Mutating a nanobody against a Streptosporangiaceae carrier domain

The target was a carrier domain-containing protein from Streptosporangiaceae: MGSVTTLTDQVREIWEEVLGISPIDDNDDIFDLGGHSLTITQIIARMRKRLDIEVSLDDFFDNPTIAGIVESLGDD

The starting binder was a 123-residue nanobody: DVQLVESGGGLVQPGGSLRLSCAASGRISSLRTMGWFRQAPGKEREFIGAIFLSSGKPYYALSEYGRFTISRDNSKNTLYLQMNSLRPEDTAVYYCAASERRRINYVDYYQYWGQGTLVTVSS

This is the structural model for those sequences.
């Protein structure tokens, strides 16, 4: 069985790096995990740099979970 | 009010294991999160890990992932910290903490604290 890295997995890795905790579930609320404006800004920057994905702070307030953020990208 | 009492600290040799316990009592029905922190001499309290009481799901500081395990008994009144592969750098006072909010990660999220139990890792 080969390893498959999904977009969700890549986003989770970024969240874990920035928040300094593991494991994070796709439906965990970032604010429960210690998210605030500085950490969320760091996540946004890494998502743009590593994944070529643009999200805003408002997107996180509207979609405070990995699953929600990933789903919102499909609604472009 | 909520009281937390840690136990299980002591002297252990490098490479050894130790299990800490935290007994919670009082008005514990309001609690949402319990966790473990530690404080080495001259340093700030450091997050080790925590558990949401509703799900039983544990979260760990990345620096300690793989060596430490958080669990609880079926009564959900006692939290455990199993520490394996201990090193001298793990020497610290270990604190149990609890919060009425579903939040982890930072010291300021926790309203209730135990008195601490000393863990010394030395040959």
């Amino acid at each position: 069985m080969g390893s498959v890295t999904t977009l969700t997995d890549q986003v989770r890795e970024i969240w874990e790096e920035v928040l300094g905790i593991s494991p994070i579930d796709d439906n965990d609320d970032i604010f429960d995990l210690g998210g605030h404006s500085l950490t969320i800004t760091q996540i946004i920057a890494r998502m743009r740099k590593r994944l070529d994905i643009e999200v805003s702070l408002d997107d996180f307030f509207d979609n405070p979970t990995i699953a929600g953020i990933v789903e919102s990208l499909g609604d472009d | 009010d909520v009281q937390l009492v840690e136990s299980g600290g002591g002297l252990v040799q490098p490479g050894g294991s130790l299990r800490l316990s935290c007994a919670a009592s009082g008005r514990i029905s309001s609690l949402r999160t319990m966790g473990w922190f530690r404080q080495a001499p001259g340093k700030e309290r450091e997050f080790i890990g925590a558990i949401f009481l509703s799900s039983g799901k544990p979260y760990y500081a990345l620096s300690e992932y793989g060596r430490f395990t958080i669990s609880r008994d079926n009564s959900k009144n006692t939290l455990y910290l199993q520490m394996n592969s201990l090193r001298p750098e793990d020497t610290a006072v270990y604190y149990c903490a609890a919060s009425e909010r579903r939040r982890i990660n930072y010291v300021d999220y926790y309203q209730y604290w135990g008195q601490g139990t000393l863990v010394t890792v030395s040959s």

Residues are numbered sequentially along each chain, not by an antibody scheme. All structures and binding effects here were computed, not measured.

The site combined the target's hydrophobic I21 and L33, its acidic D25, D28 and D32, and stretches of exposed backbone. The nanobody's framework residues F47, Y60 and L62 lay along target G20 to S22. In CDR2, K57 formed a salt bridge with target D25, while Y59 packed against P23 and L33 and hydrogen-bonded to D28. CDR3 covered the target from D32 to H36, with R102 paired to D32.

In the first mutant, I104P and Y109L, both in CDR3, greatly decreased the predicted affinity. I104 had rested on target L33 and made a backbone hydrogen bond with D32, while Y109 had lain against G34. The mutant could not be placed reliably. Proline lacks an amide hydrogen and restricts the backbone, so it may have spoiled that pairing, though Y109L could also have contributed.

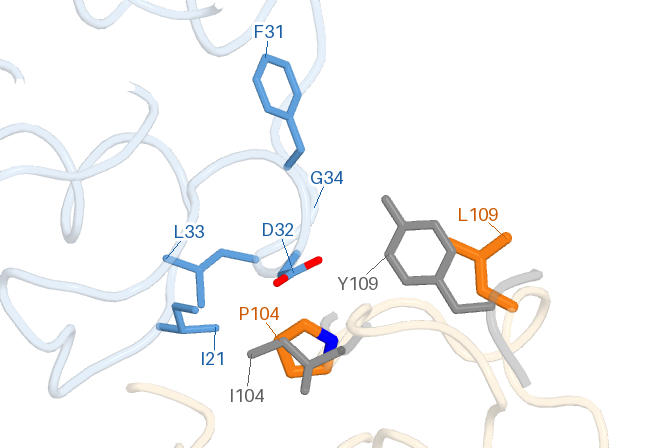
I104P and Y109L near target D32, L33 and G34, with old side chains gray, new ones orange and target residues blue. Only one of the repeated predictions is pictured each time, with dashes for its possible hydrogen bonds; a bond that most other predictions lack is treated as absent in the text.

Y59M in CDR2 with R103H in CDR3 was expected to weaken binding severely. R103 had only grazed target F31 and D32, whereas Y59 had supplied both ring packing and a hydrogen bond. Losing the tyrosine seemed the likelier cause, but there was no trustworthy pose to inspect.

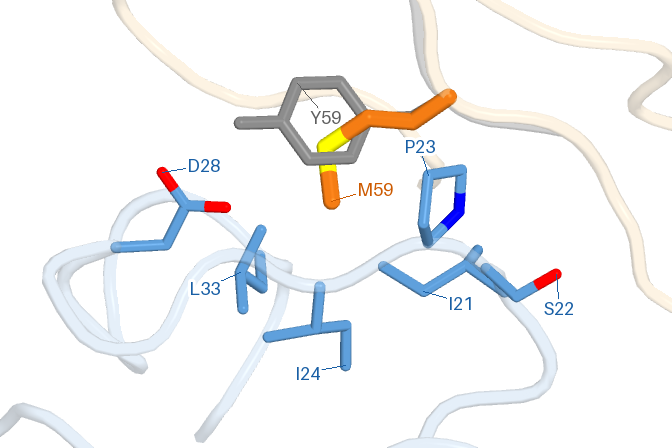
Y59M beside target P23, D28 and L33.

With R103K and Y109F, the modelled binder stuck about as tightly as before. K103 hydrogen-bonded to the backbone of target F31, and F109 kept the packing on G34, suggesting that the tyrosine hydroxyl was dispensable there. The starting design remained the template for further mutation.

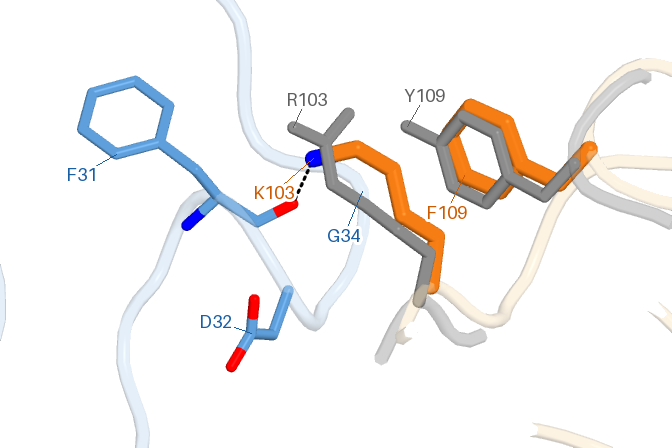
R103K and Y109F with target F31, D32 and G34.

The mutant carrying S29F in CDR1 and R103N was a stronger predicted hit than the template. Position 29 had no persistent target contact before or after, but N103 made a backbone-to-backbone hydrogen bond with target D32. Binder F52 also settled against D32, and I104 and N105 against target I21, while N105 lost a hydrogen bond to L33 and Y109 left G34. CDR3 seemed to have reseated itself. Both mutations entered the template.

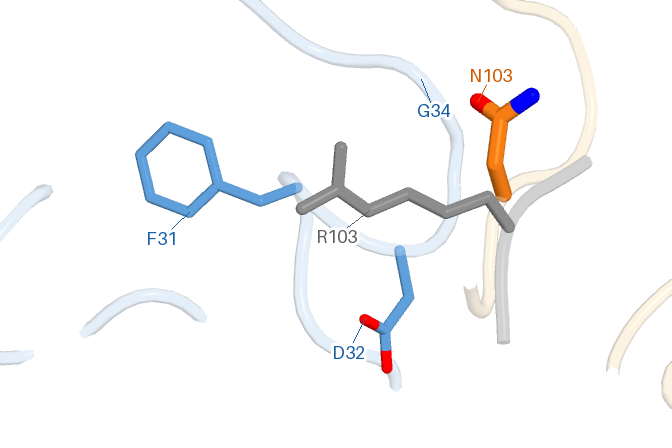
R103N alongside target F31, D32 and G34.

With I104L and Y106N in CDR3, the computed affinity fell sharply. L104 kept its contact with target L33 but lost I21 and the backbone bond to D32. N106 found no stable partner where the tyrosine had covered target G34 and H36. Binder F47 and N105 lost contacts too, suggesting a broad loosening that could have come from either mutation.

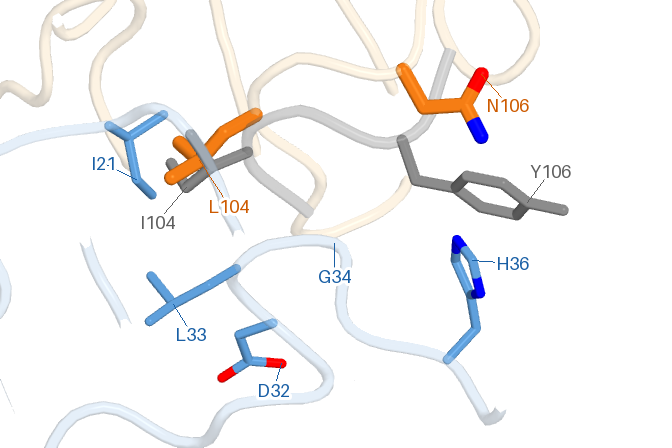
I104L and Y106N near target I21, D32, L33, G34 and H36.

Next came F52R in CDR2 with Y106F, and predicted binding was much diminished. F52 had leaned on target D32, and Y106 on G34 and H36. No dependable pose emerged to show whether the added charge, the lost ring at 52 or the missing hydroxyl at 106 mattered.

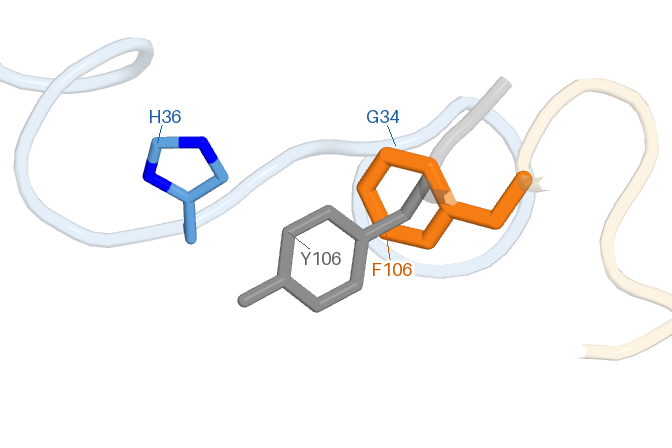
Y106F beside target G34 and H36.

The R102Y and Y106K changes greatly decreased the modelled affinity. Y102 still touched target D32 but, being neutral, could not form the salt bridge. K106 held neither target G34 nor H36, and binder N105 lost its packing on I21 and its backbone bond with L33. A positive charge farther along the loop apparently did not compensate.

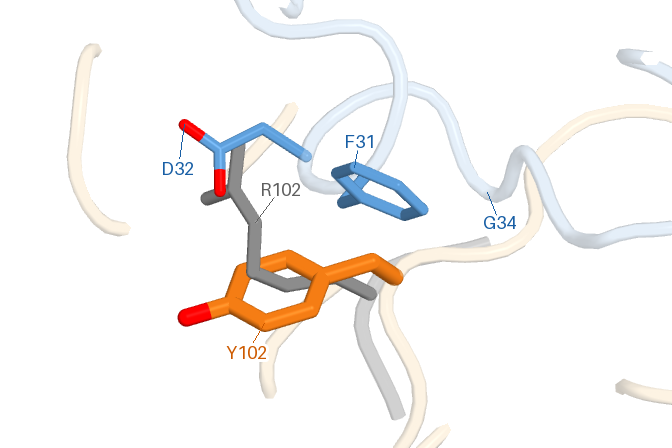
R102Y near target F31, D32 and G34, with the old binder laid onto the new pose.

N105I with V107A, both in CDR3, was expected to improve binding. N105 had hydrogen-bonded to the backbone of target L19. Isoleucine gave up that bond but packed against L19, I21 and G34 and kept the main-chain bond with L33. Binder Y59 gained contact with target I21 as I104 lost it. Position 107 made no lasting contact either way, so a better match to this hydrophobic patch was the plausible, though unproven, explanation. Both mutations were carried forward.

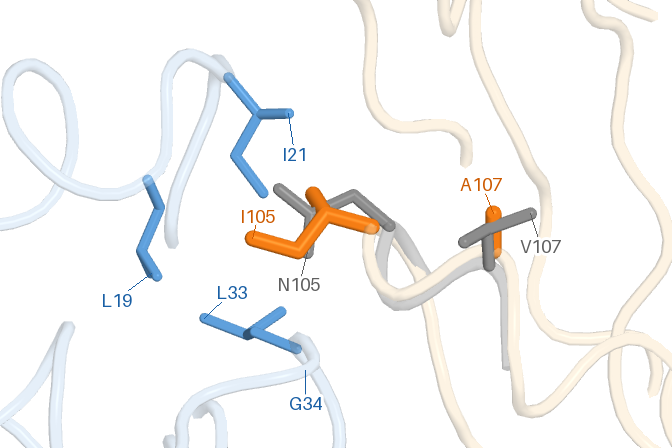
N105I and V107A with target L19, I21, L33 and G34.

K57R and Y59R in CDR2 made the modelled binder stick far less tightly. R57 kept the salt bridge to target D25, and R59 bridged to both D25 and D28. However, the tyrosine's packing on target I21, P23 and L33 disappeared, along with contacts made by binder F47, N103 and I105. Even on this acidic surface, extra charge pairs seemed a poor exchange for close packing.

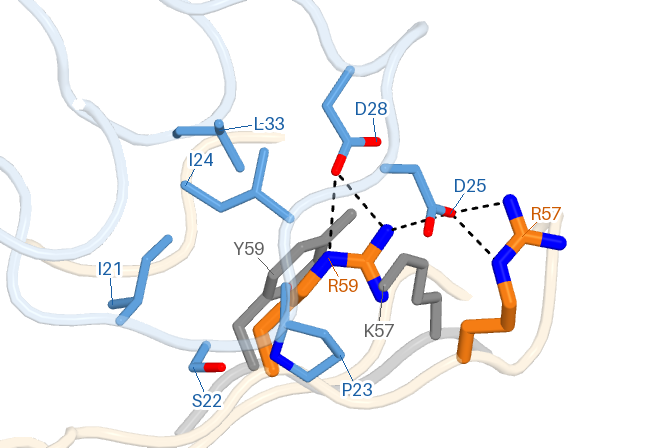
K57R and Y59R facing target P23, D25, D28 and L33.

The mutant with K57R and the reversion I105N was a much weaker predicted hit than the template. R57 lay against target D25 without the lysine's salt bridge or its hydrogen bond to the P23 backbone. N105 regained its bond to target L19 but gave up packing on L19 and G34 and the backbone bond with L33. This fitted a preference for isoleucine, although K57R confounded the comparison.

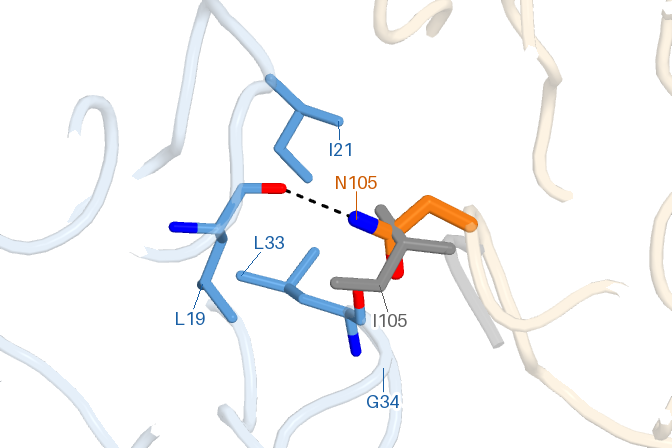
I105N among target L19, I21, L33 and G34.

With Y59H and I104Y, the expected affinity dropped steeply. Both original residues had packed on target L33, and the mutant had no credible pose. A smaller, more polar ring at 59 and a bulkier side chain at 104 may each have disturbed the fit around that leucine.

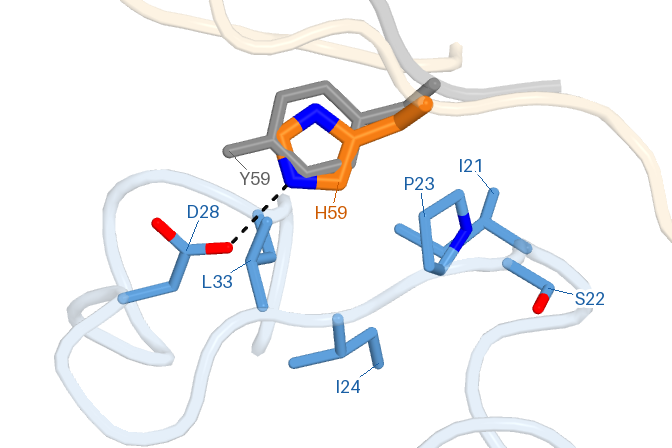
Y59H near target I21, P23, D28 and L33.

F52R was then paired with K57R, and computed binding was greatly diminished. F52 had packed against target D32 and L33, whereas R52 merely brushed D28 and D32. R57 retained the salt bridge to target D25 but not the bond to P23. Binder Y59 also slipped off target I21 and P23, and N103 lost its bond to D32, so the disturbance appeared to spread.

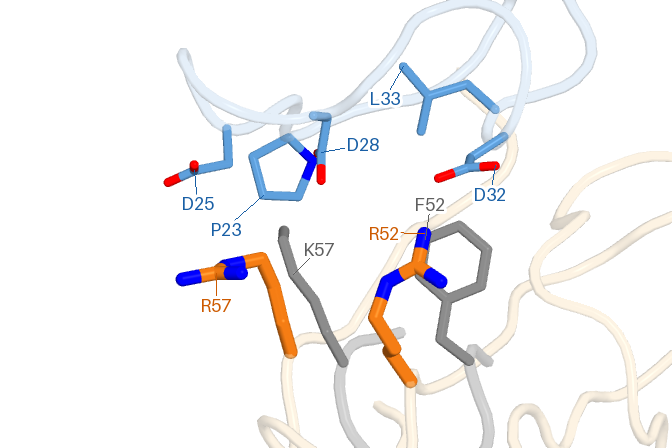
F52R and K57R with target P23, D25, D28, D32 and L33.

The Y59G and R102Q changes cut the predicted affinity drastically. Glycine removed the side chain that had spanned target I21, P23, D28 and L33, and glutamine removed the charge facing D32. Either loss might explain why the binder could not be positioned with confidence.

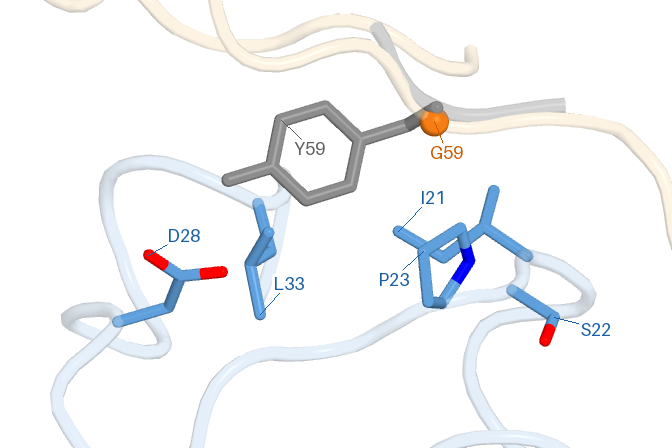
Y59G beside target I21, P23, D28 and L33.

F52R with R102P was expected to weaken binding. R52 only skimmed target D32 and L33, P102 touched D32 without a salt bridge, and binder I105 lost target L19. The setback was clear but less severe than in the other F52R mutants, and the contacts did not explain why.

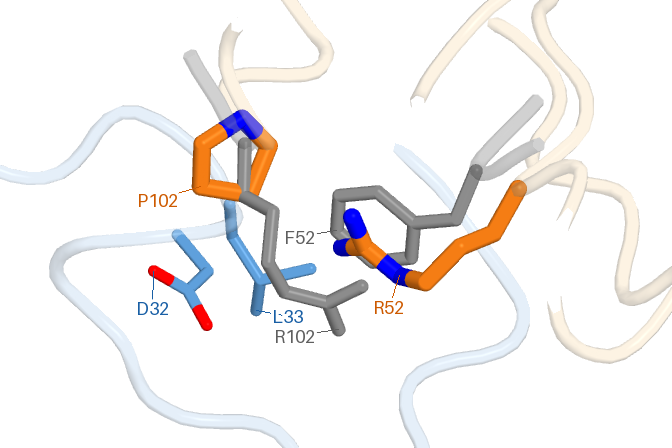
F52R and R102P next to target D32 and L33.

Y59F and I104M made the binder stick far less tightly in the prediction. Phenylalanine kept the ring but lacked the hydroxyl that had bonded to target D28, while flexible methionine replaced the branched isoleucine on L33. Without a reliable pose, both remained only possible causes.

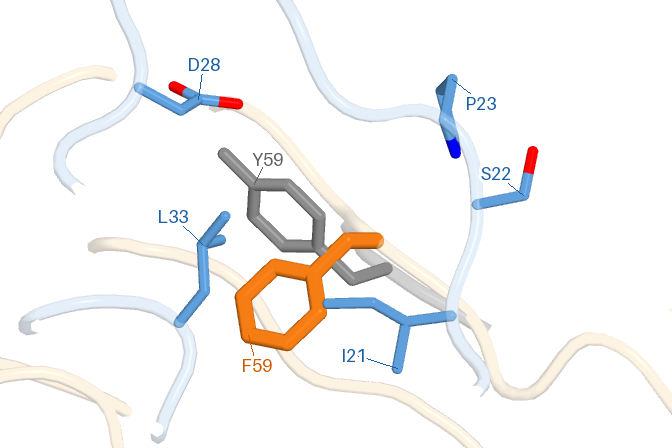
Y59F with target I21, P23, D28 and L33.

The mutant bearing Y59V and R102Y was a far weaker computed hit than the template. V59 reached only target I21, and Y102 again had no salt bridge to D32. Binder N103 and I104 both lost their backbone bonds to that aspartate, suggesting that the replaced side chains had helped hold CDR3 in register.

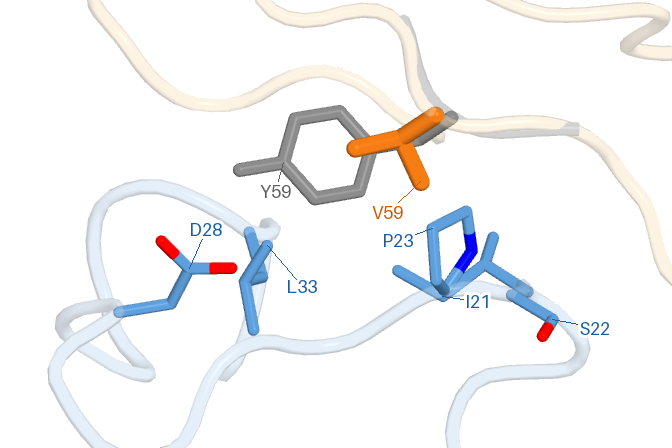
Y59V near target I21, P23, D28 and L33.

With P58T in CDR2 and Y106N, the predicted affinity increased, and both mutations were kept. Position 58 scarcely touched target P23 before or after. Y106 had only a glancing contact with target G34 in this template, whereas N106 packed against it and hydrogen-bonded to its backbone. That bond may explain the gain, though an effect of P58T on the backbone could not be excluded. Y106N had fared badly alongside I104L in an earlier template, so its value may depend on its neighbours.

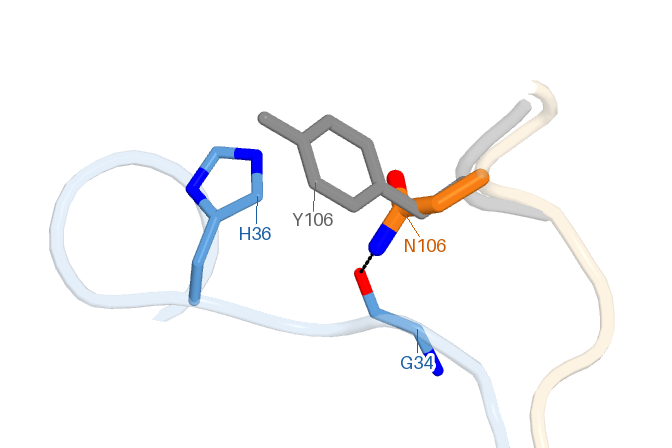
Y106N beside target G34 and H36.

The best design overall carried S29F, P58T, R103N, N105I, Y106N and V107A, had a confidently modelled interface, and was predicted to bind far better than the start: DVQLVESGGGLVQPGGSLRLSCAASGRIFSLRTMGWFRQAPGKEREFIGAIFLSSGKTYYALSEYGRFTISRDNSKNTLYLQMNSLRPEDTAVYYCAASERRNIINADYYQYWGQGTLVTVSS

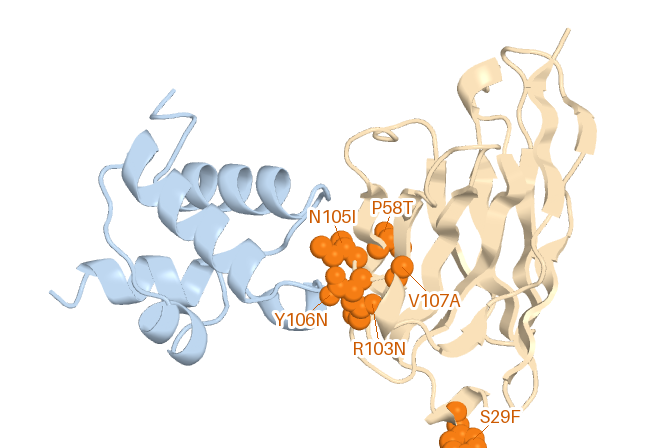
The whole final complex, with the target pale blue, the binder pale orange and side chains that differ from the start as orange spheres.

For this target, the predictions favored a binder that covered the hydrophobic patch and paired with the backbone around it. Binder F47, F52, Y59, I104 and I105 supplied aromatic or branched hydrophobic side chains over target L19, I21 and L33, with Y59 also bonding to D28. Binder K57 and R102 supplied positive charges for target D25, D28 and D32. The main chain of binder Y60 and L62 paired with target S22 and G20, and that of positions 103 to 105 with D32 and L33. Asparagine suited position 103 and, in this setting, position 106.

The predictions disfavored mutants that replaced binder Y59, R102 or I104, even conservatively at 59 and 104, and those that put arginine at 52, 57 or 59 despite the nearby acids. Since every mutant carried two mutations, these preferences rest on patterns across pairs rather than on isolated effects.